# Side-chain swaps in a nanobody against a DUF86 domain-containing protein

The target is a DUF86 domain-containing protein from the Terrabacteria group.

Target sequence: MNERIRSILEHILEDAKDIIAFSQAVGTLEELRKNSLVKKGVVMSLLNIGELASKLPSEFTGEHSQVPWRSMVGMRNFAAHGYHIMNLEIVWDTAQTAIPELIDFIEDILKKGN

Starting nanobody, numbered sequentially along its chain: EVQLVESGGGLVQPGGSLRLSCVGSGRNFNSYSMGWYRQAPGQEPEFLARISSLGRTRYADSVKGRFTISRDLAKSTVYLQMDYLKPEDTAVYYCNALLPFTNEEAWGQGTQVTVSS

Modelled complex:
Amino acid sequence: MNERIRSILEHILEDAKDIIAFSQAVGTLEELRKNSLVKKGVVMSLLNIGELASKLPSEFTGEHSQVPWRSMVGMRNFAAHGYHIMNLEIVWDTAQTAIPELIDFIEDILKKGN
Amino acid sequence: EVQLVESGGGLVQPGGSLRLSCVGSGRNFNSYSMGWYRQAPGQEPEFLARISSLGRTRYADSVKGRFTISRDLAKSTVYLQMDYLKPEDTAVYYCNALLPFTNEEAWGQGTQVTVSS
């Protein structure tokens, strides 16, 4: 695997794991609504994930199409405008279901790519 | 555009069971995270269960152990198996679709569940 791609994937994994830790710290969507610090942490991490995904070559993302790369890149636009316009129900679902799945995919890719 | 149609609601006695179905249509339906919510009159909507496109599930504490969400990707259908029903489970049940990493959301029209002796 290309070292640049590996580095991008490792940073995505780091930000994804941060989202898990942040969401676990509040435990529920209702507590997330009340915690500006955690909301900002999750939003910034989503922004970084989207930015990093945008740097992956199309051949690579095409070979791993089970990952929603295009949606992740698009999320950057919402994250860049801040949490004021984001649907927190969707943010919470992304953190609780999609992020764990992304972590599993990235770890599998890194394991196979040596 | 994702469209959702719920069915399977009805009248059931306490301790009984029902299985709700949500048939989805539209481009990329199988990529959506699917969920069930309910709303009793005068109450805020309540999250019940959610299932990802890959089968990862999560449940509200209020229904964990009694309700089971599942999906059949070939039939574009999501199910909510509800066991040991109680009068407080009486509500309109809604199917919901969310596309992860987006703002795309869709709701069904709802199906009435009434638990009464």

All structures and binding effects here are computed rather than measured, and they may be mistaken.

## Round 1: R58Y and F101M

Q: Does predicted binding rise after R58Y and F101M?

A: No, it falls sharply, and the starting design stays. In the binder's CDR2, Arg58 forms a salt bridge with target Asp93 and touches Gln96. In CDR3, Phe101 nestles among target Leu46, Pro68, Ser71, Met72, Thr94, Ala98 and Ile99, a largely nonpolar pocket. The swaps remove a charge and a ring, and the variant has no reliable pose.

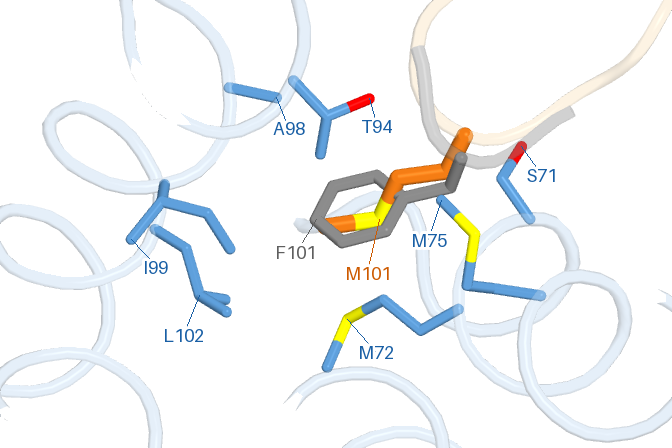
F101M near target Met72, Thr94 and Ile99, with the old side chain gray, the new one orange and target residues blue. Each close-up shows one of several predicted models, with close polar atoms joined by dashes; the discussion ignores those that don't recur across predictions.

## Round 2: P100E and F101I

Q: How does predicted affinity change with P100E and F101I?

A: It drops steeply. Binder Pro100 rests against target Ala98 and stiffens CDR3. Glutamate brings flexibility and charge beside the pocket, while isoleucine offers less bulk than Phe101. Either could matter, but the variant's placement is too uncertain to tell.

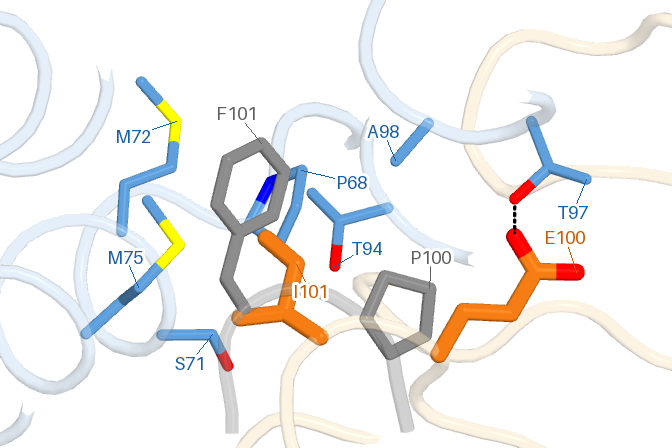
P100E and F101I near target Met72, Thr94 and Ala98.

## Round 3: S52R and L98F

Q: A basic question: what do S52R and L98F do to predicted affinity?

A: They reduce it greatly. Ser52 in CDR2 hydrogen-bonds to target Glu101, and Leu98 in CDR3 lies against target Ile90 and Asp93. Both replacements are larger, so crowding is plausible, though no dependable pose confirms it.

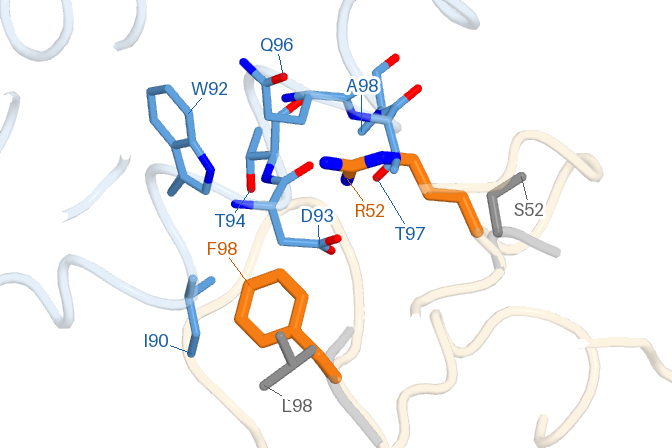
S52R and L98F laid onto the earlier design's pose, near target Ile90, Asp93 and Thr97.

## Round 4: S52D and L54T

Q: Do S52D and L54T make this a weaker predicted binder?

A: Yes, much weaker, with no clear binding position. Aspartate puts a negative charge where binder Ser52 bonded to target Glu101, which may repel it. Threonine also offers less nonpolar surface than CDR2's Leu54, which leans on target Glu101 and Phe105.

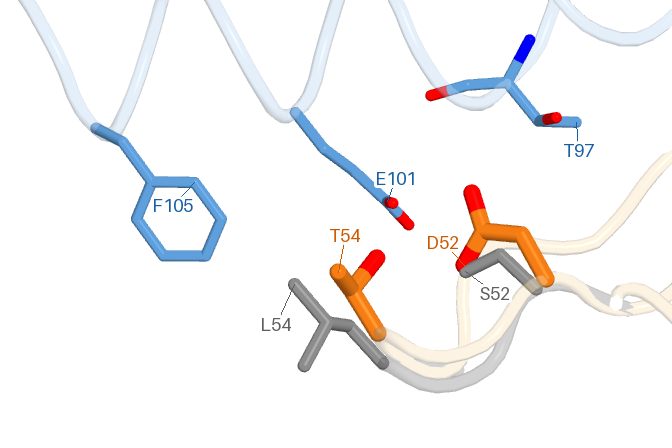
S52D and L54T laid onto the earlier design's pose, near target Thr97, Glu101 and Phe105.

## Round 5: R56N and R58P

Q: Does modelled binding improve after R56N and R58P?

A: No, it falls a long way. Arg56 in CDR2 touches target Pro100 and pairs with Asp104, while binder Arg58 pairs with target Asp93. Neither replacement can form a salt bridge to this acidic surface, and proline may distort the strand. The model cannot settle on a pose.

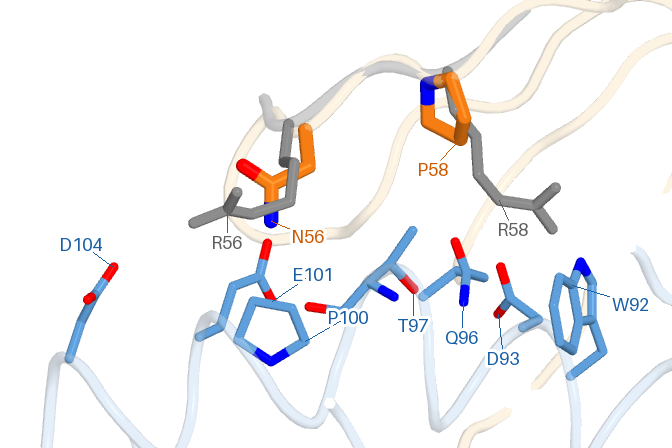
R56N and R58P laid onto the earlier design's pose, near target Asp93, Pro100 and Asp104.

## Round 6: R58T and E105D

Q: What change in predicted affinity follows R58T and E105D?

A: It falls, and the pose is uncertain. Glu105 in CDR3 only grazes target Asn87, and aspartate keeps its charge. Losing the salt bridge from binder Arg58 to target Asp93 seems the likelier cause.

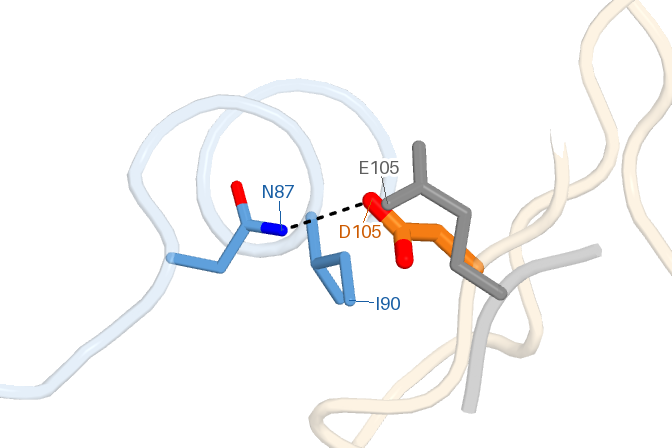
E105D near target Asn87 and Ile90.

## Round 7: R50H and F101Y

Q: What do R50H and F101Y do to expected affinity?

A: They cut it severely. Arg50 in CDR2 also forms a salt bridge with target Asp93, which the shorter, mostly neutral histidine would struggle to keep. Tyrosine preserves the ring of binder Phe101 and adds a hydroxyl. With no trustworthy pose, the two effects cannot be separated.

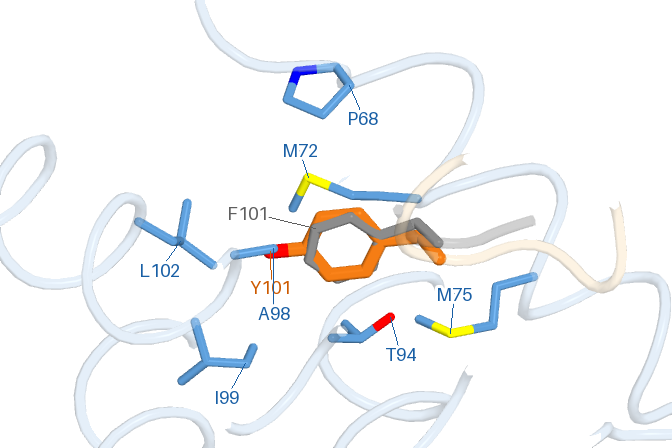
F101Y near target Met72, Met75 and Ile99.

## Round 8: R58L and F101R

Q: Is the nanobody predicted to bind more weakly with R58L and F101R?

A: Yes, far more weakly, and it cannot be placed reliably. Leucine gives up the charge that binder Arg58 offers target Asp93. Arginine brings a charge to the nonpolar site that held binder Phe101, where burying it would probably be costly.

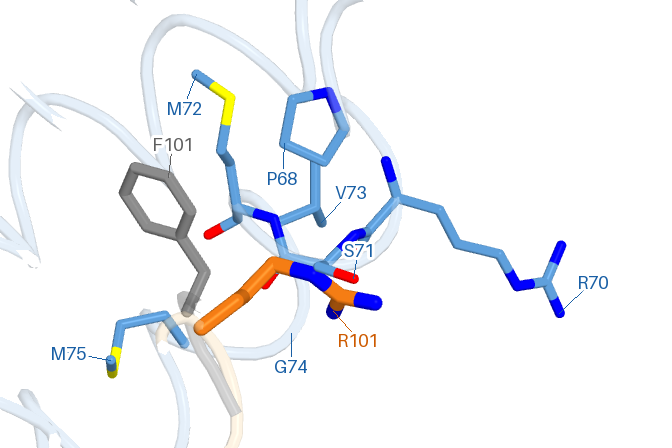
F101R laid onto the earlier design's pose, near target Pro68, Ser71 and Met72.

## Round 9: L54F and F101I

Q: Does computed binding rise after L54F and F101I?

A: No, it falls. Phenylalanine enlarges binder Leu54, which touches target Glu101 and Phe105, while isoleucine again removes the ring from the pocket. The pose is unresolved, but F101I now appears in two losing pairs, which makes it the stronger suspect.

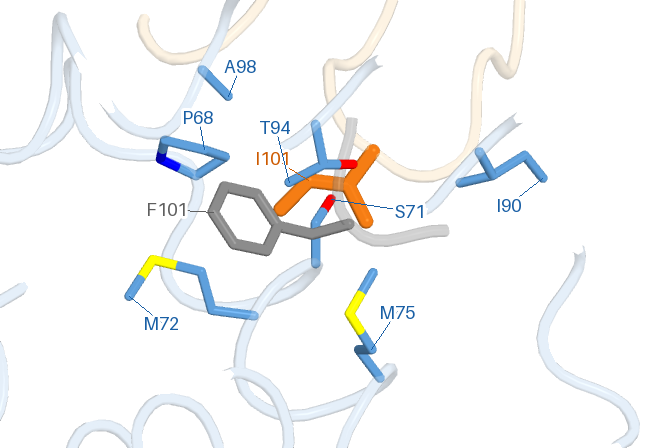
F101I near target Met72, Met75 and Thr94.

## Round 10: L54R and F101L

Q: How does predicted affinity respond to L54R and F101L?

A: It falls heavily, with no credible pose. Arginine at binder position 54 could in principle pair with target Glu101, but it replaces a nonpolar contact with Phe105. Leucine is hydrophobic like binder Phe101, yet may be too small to fill the pocket.

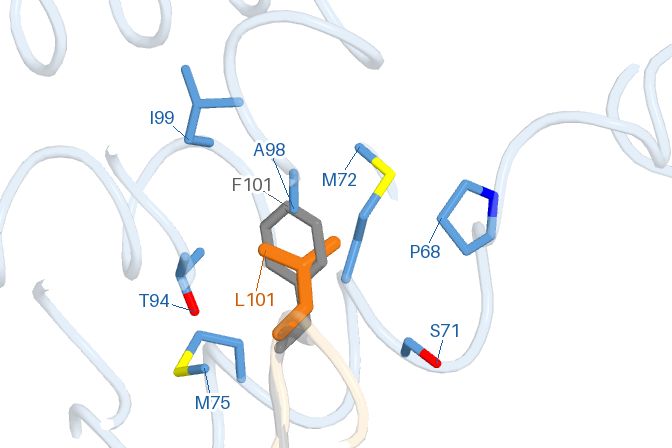
F101L near target Pro68, Met72 and Ile99.

## Round 11: R50S and P100G

Q: Simply put, what do R50S and P100G do to modelled affinity?

A: They reduce it greatly, so the starting design remains the best design so far. Serine cannot replace the salt bridge from binder Arg50 to target Asp93. Glycine removes the ring that touches target Ala98 and probably loosens CDR3. The binding position is again unclear.

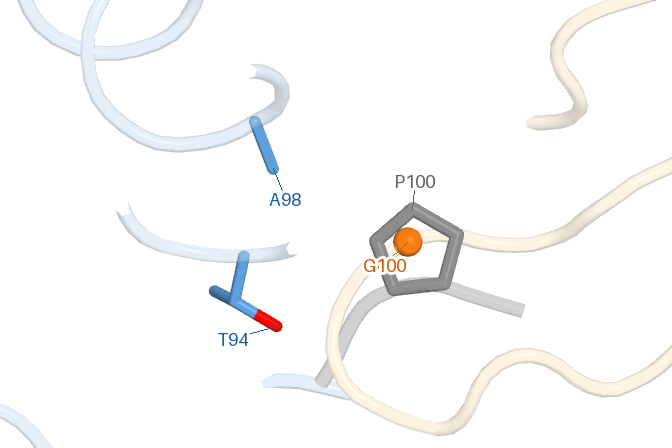
P100G near target Thr94 and Ala98.

## Round 12: S33L and L54F

Q: Do S33L and L54F weaken predicted binding?

A: No, they strengthen it, and both carry forward. In CDR1, Ser33's hydrogen bond to target Asp93 gives way to Leu33 resting against Asp93 and Thr97. Binder Phe54 keeps the contacts with target Glu101 and Phe105 and also reaches Gln66. Binder Pro100 now touches target Thr94 too. Broader packing seems to outweigh the lost bond, though neither swap can claim the gain alone.

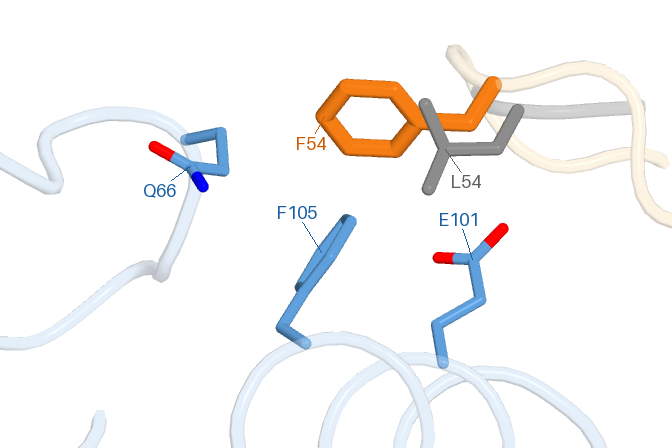
L54F near target Gln66, Glu101 and Phe105.

## Round 13: P100A and N103V

Q: Does predicted binding rise after P100A and N103V?

A: No, it falls below the round 12 design. Binder Ala100 only brushes target Thr94 and Ala98, where proline sat snugly. In CDR3, Val103 still touches target Phe78 but lacks Asn103's hydrogen bonds to the backbone of target Ile85 and Asn87. Binder Arg50 also loses its packing against target Asp93.

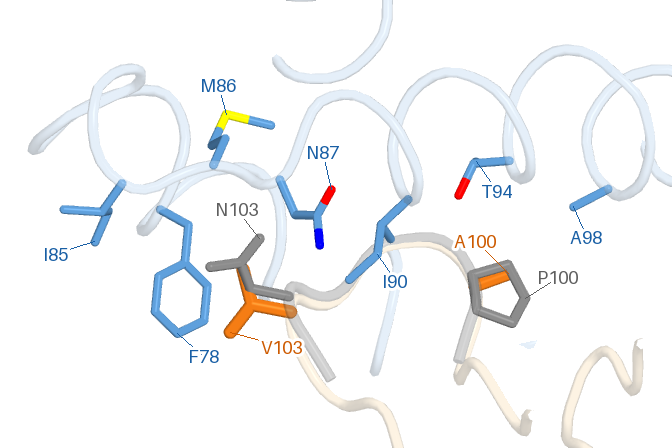
P100A and N103V near target Phe78, Asn87, Thr94 and Ala98.

## Round 14: L98I and E105Q

Q: What happens to predicted affinity with L98I and E105Q?

A: It rises, making this the best design so far. Binder Ile98 touches target Ile90 and Asp93, as leucine did. Binder Gln105 stays against target Ile90 but loses glutamate's hydrogen bond to Asn87, and binder Pro100 slips off target Thr94. These contacts do not explain the gain. Removing a negative charge near an acidic surface might help.

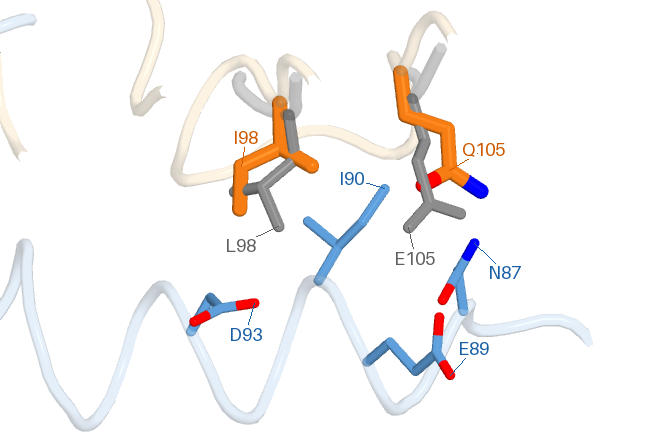
L98I and E105Q near target Asn87, Glu89, Ile90 and Asp93.

## Round 15: L33H and N103D

Q: What do L33H and N103D do to computed affinity?

A: They lower it sharply and leave no reliable pose. Histidine puts a polar ring where binder Leu33 meets target Asp93 and Thr97. Binder Asn103 hydrogen-bonds to the backbone of target Asn87, and aspartate, though similar in shape, is charged and cannot donate such a bond.

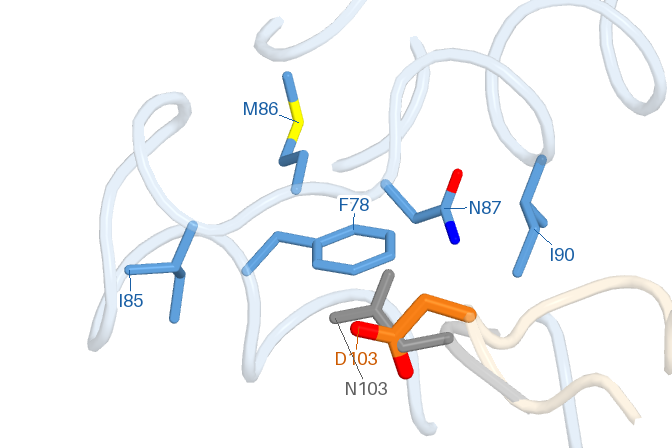
N103D laid onto the earlier design's pose, near target Phe78, Ile85 and Asn87.

## Round 16: S52N and F101P

Q: Do S52N and F101P make this a weaker binder in the model?

A: Yes, far weaker, with an uncertain pose, so the round 14 design stays. Asparagine enlarges binder Ser52 beside target Glu101. Proline removes the ring from the pocket, where it now also touches target Met75. It also lacks a backbone NH, which may cost binder Phe101's backbone hydrogen bond to target Thr94.

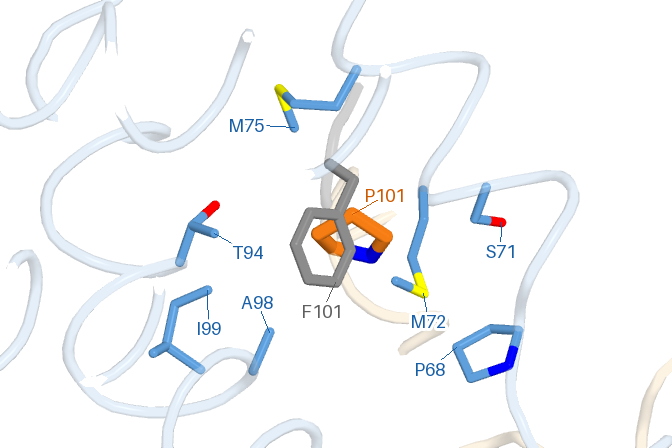
F101P near target Met72, Met75 and Thr94.

## Round 17: S52G and F101Y

Q: Does predicted binding rise after S52G and F101Y?

A: Yes, by a wide margin, and both swaps carry forward. Binder Tyr101 keeps phenylalanine's pocket contacts and backbone bond. Binder Gly52 gives up serine's hydrogen bond to target Glu101, but the backbone of binder Ser53 and Phe54 now bonds to that residue, and binder Leu33 reaches target Ala98.

Removing the side chain may let CDR2 settle closer, although the credit cannot be divided between the swaps. Tyrosine's fit here also suggests that R50H was the trouble in round 7.

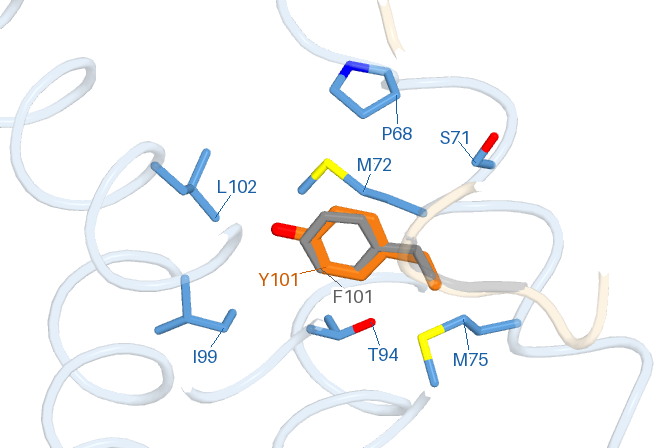
F101Y near target Met72, Met75, Ile99 and Leu102.

## Round 18: L99K and Y101L

Q: How does expected affinity change with L99K and Y101L?

A: It falls far below the round 17 design. In CDR3, Lys99 only skims target Ser71 and Ile90, as leucine did. Binder Leu101 keeps target Ser71, Met72, Met75 and Thr94, but loses Leu46, Pro68, Ala98, Ile99 and the backbone bond to Thr94. Binder Pro100 loses its packing, and binder Arg58 its hydrogen bond to target Thr97. An underfilled pocket is the likelier explanation.

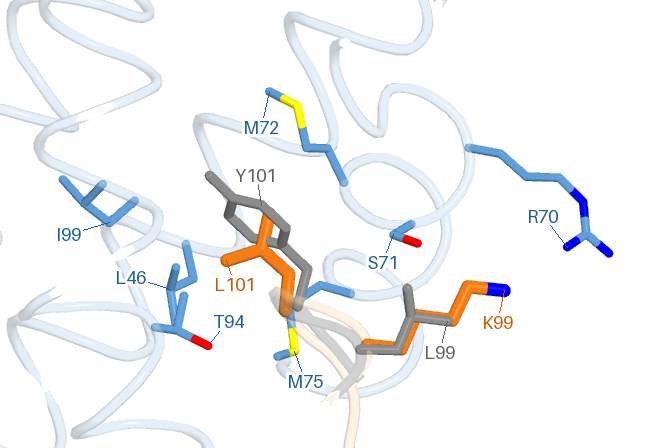
L99K and Y101L near target Leu46, Ser71, Met72 and Ile99.

## Round 19: L33H and R58T

Q: What do L33H and R58T do to predicted affinity?

A: They reduce it greatly. Binder His33 gains a hydrogen bond to target Glu101 but leaves Asp93. Binder Thr58 makes no lasting contact, whereas arginine engaged target Asp93, Gln96 and Thr97.

The nanobody shifts, bringing its Ser31 and Ser53 to target Gln66. Binder Gly55 and Arg56 lose their backbone bonds to target Glu101, and binder Ile98 leaves target Ile90. The new contacts apparently cannot repay those losses.

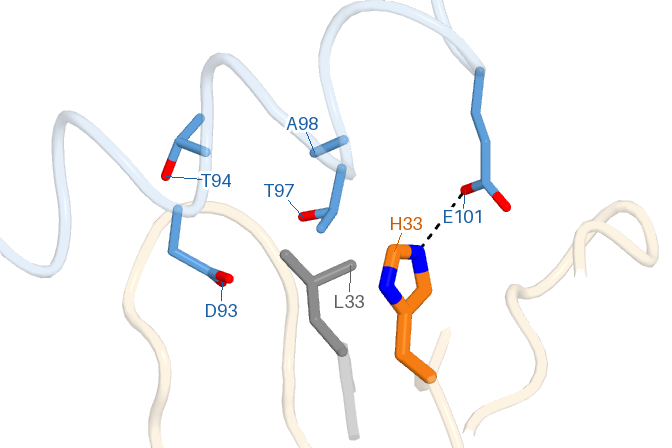
L33H near target Asp93, Thr97 and Glu101.

## What the predictions favor

The best design overall comes from round 17 and carries S33L, S52G, L54F, L98I, F101Y and E105Q. It is predicted to bind far better than the start, with a confidently modelled interface.

Final sequence: EVQLVESGGGLVQPGGSLRLSCVGSGRNFNSYLMGWYRQAPGQEPEFLARIGSFGRTRYADSVKGRFTISRDLAKSTVYLQMDYLKPEDTAVYYCNAILPYTNEQAWGQGTQVTVSS

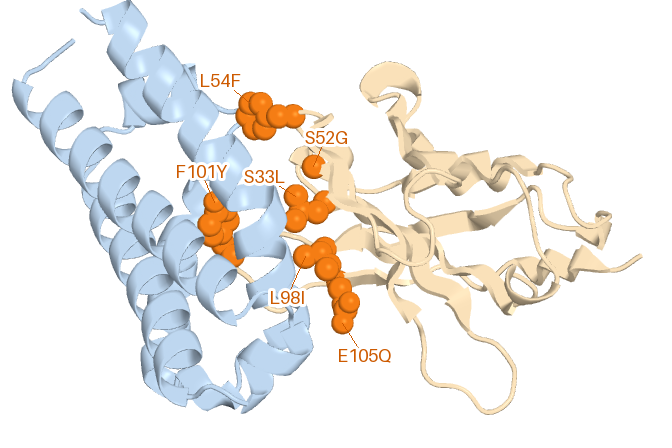
The whole final complex, with the target pale blue, the binder pale orange and side chains that differ from the start as orange spheres.

Because swaps come in pairs, each preference is an inference. The predictions favor an aromatic ring, tyrosine or phenylalanine, at binder position 101, filling the pocket lined by target Leu46, Pro68, Met72, Met75 and Ile99. They also favor keeping binder Arg50 and Arg58 paired with target Asp93.

In CDR2, glycine at 52 suits a loop whose backbone, from Ser53 to Arg56, hydrogen-bonds to target Glu101, while binder Phe54 covers target Gln66, Val67 and Phe105. Nonpolar side chains suit binder position 33, against target Thr97 and Ala98, and position 98, against target Ile90, where neutral binder Gln105 also rests. Binder Pro100 is worth keeping against target Thr94 and Ala98, as is binder Asn103 for its bonds to the backbone of target Ile85 and Asn87.

In the binder, the predictions argue against non-aromatic residues at 101, losing either arginine that pairs with target Asp93, anything larger than serine at 52, and histidine at 33.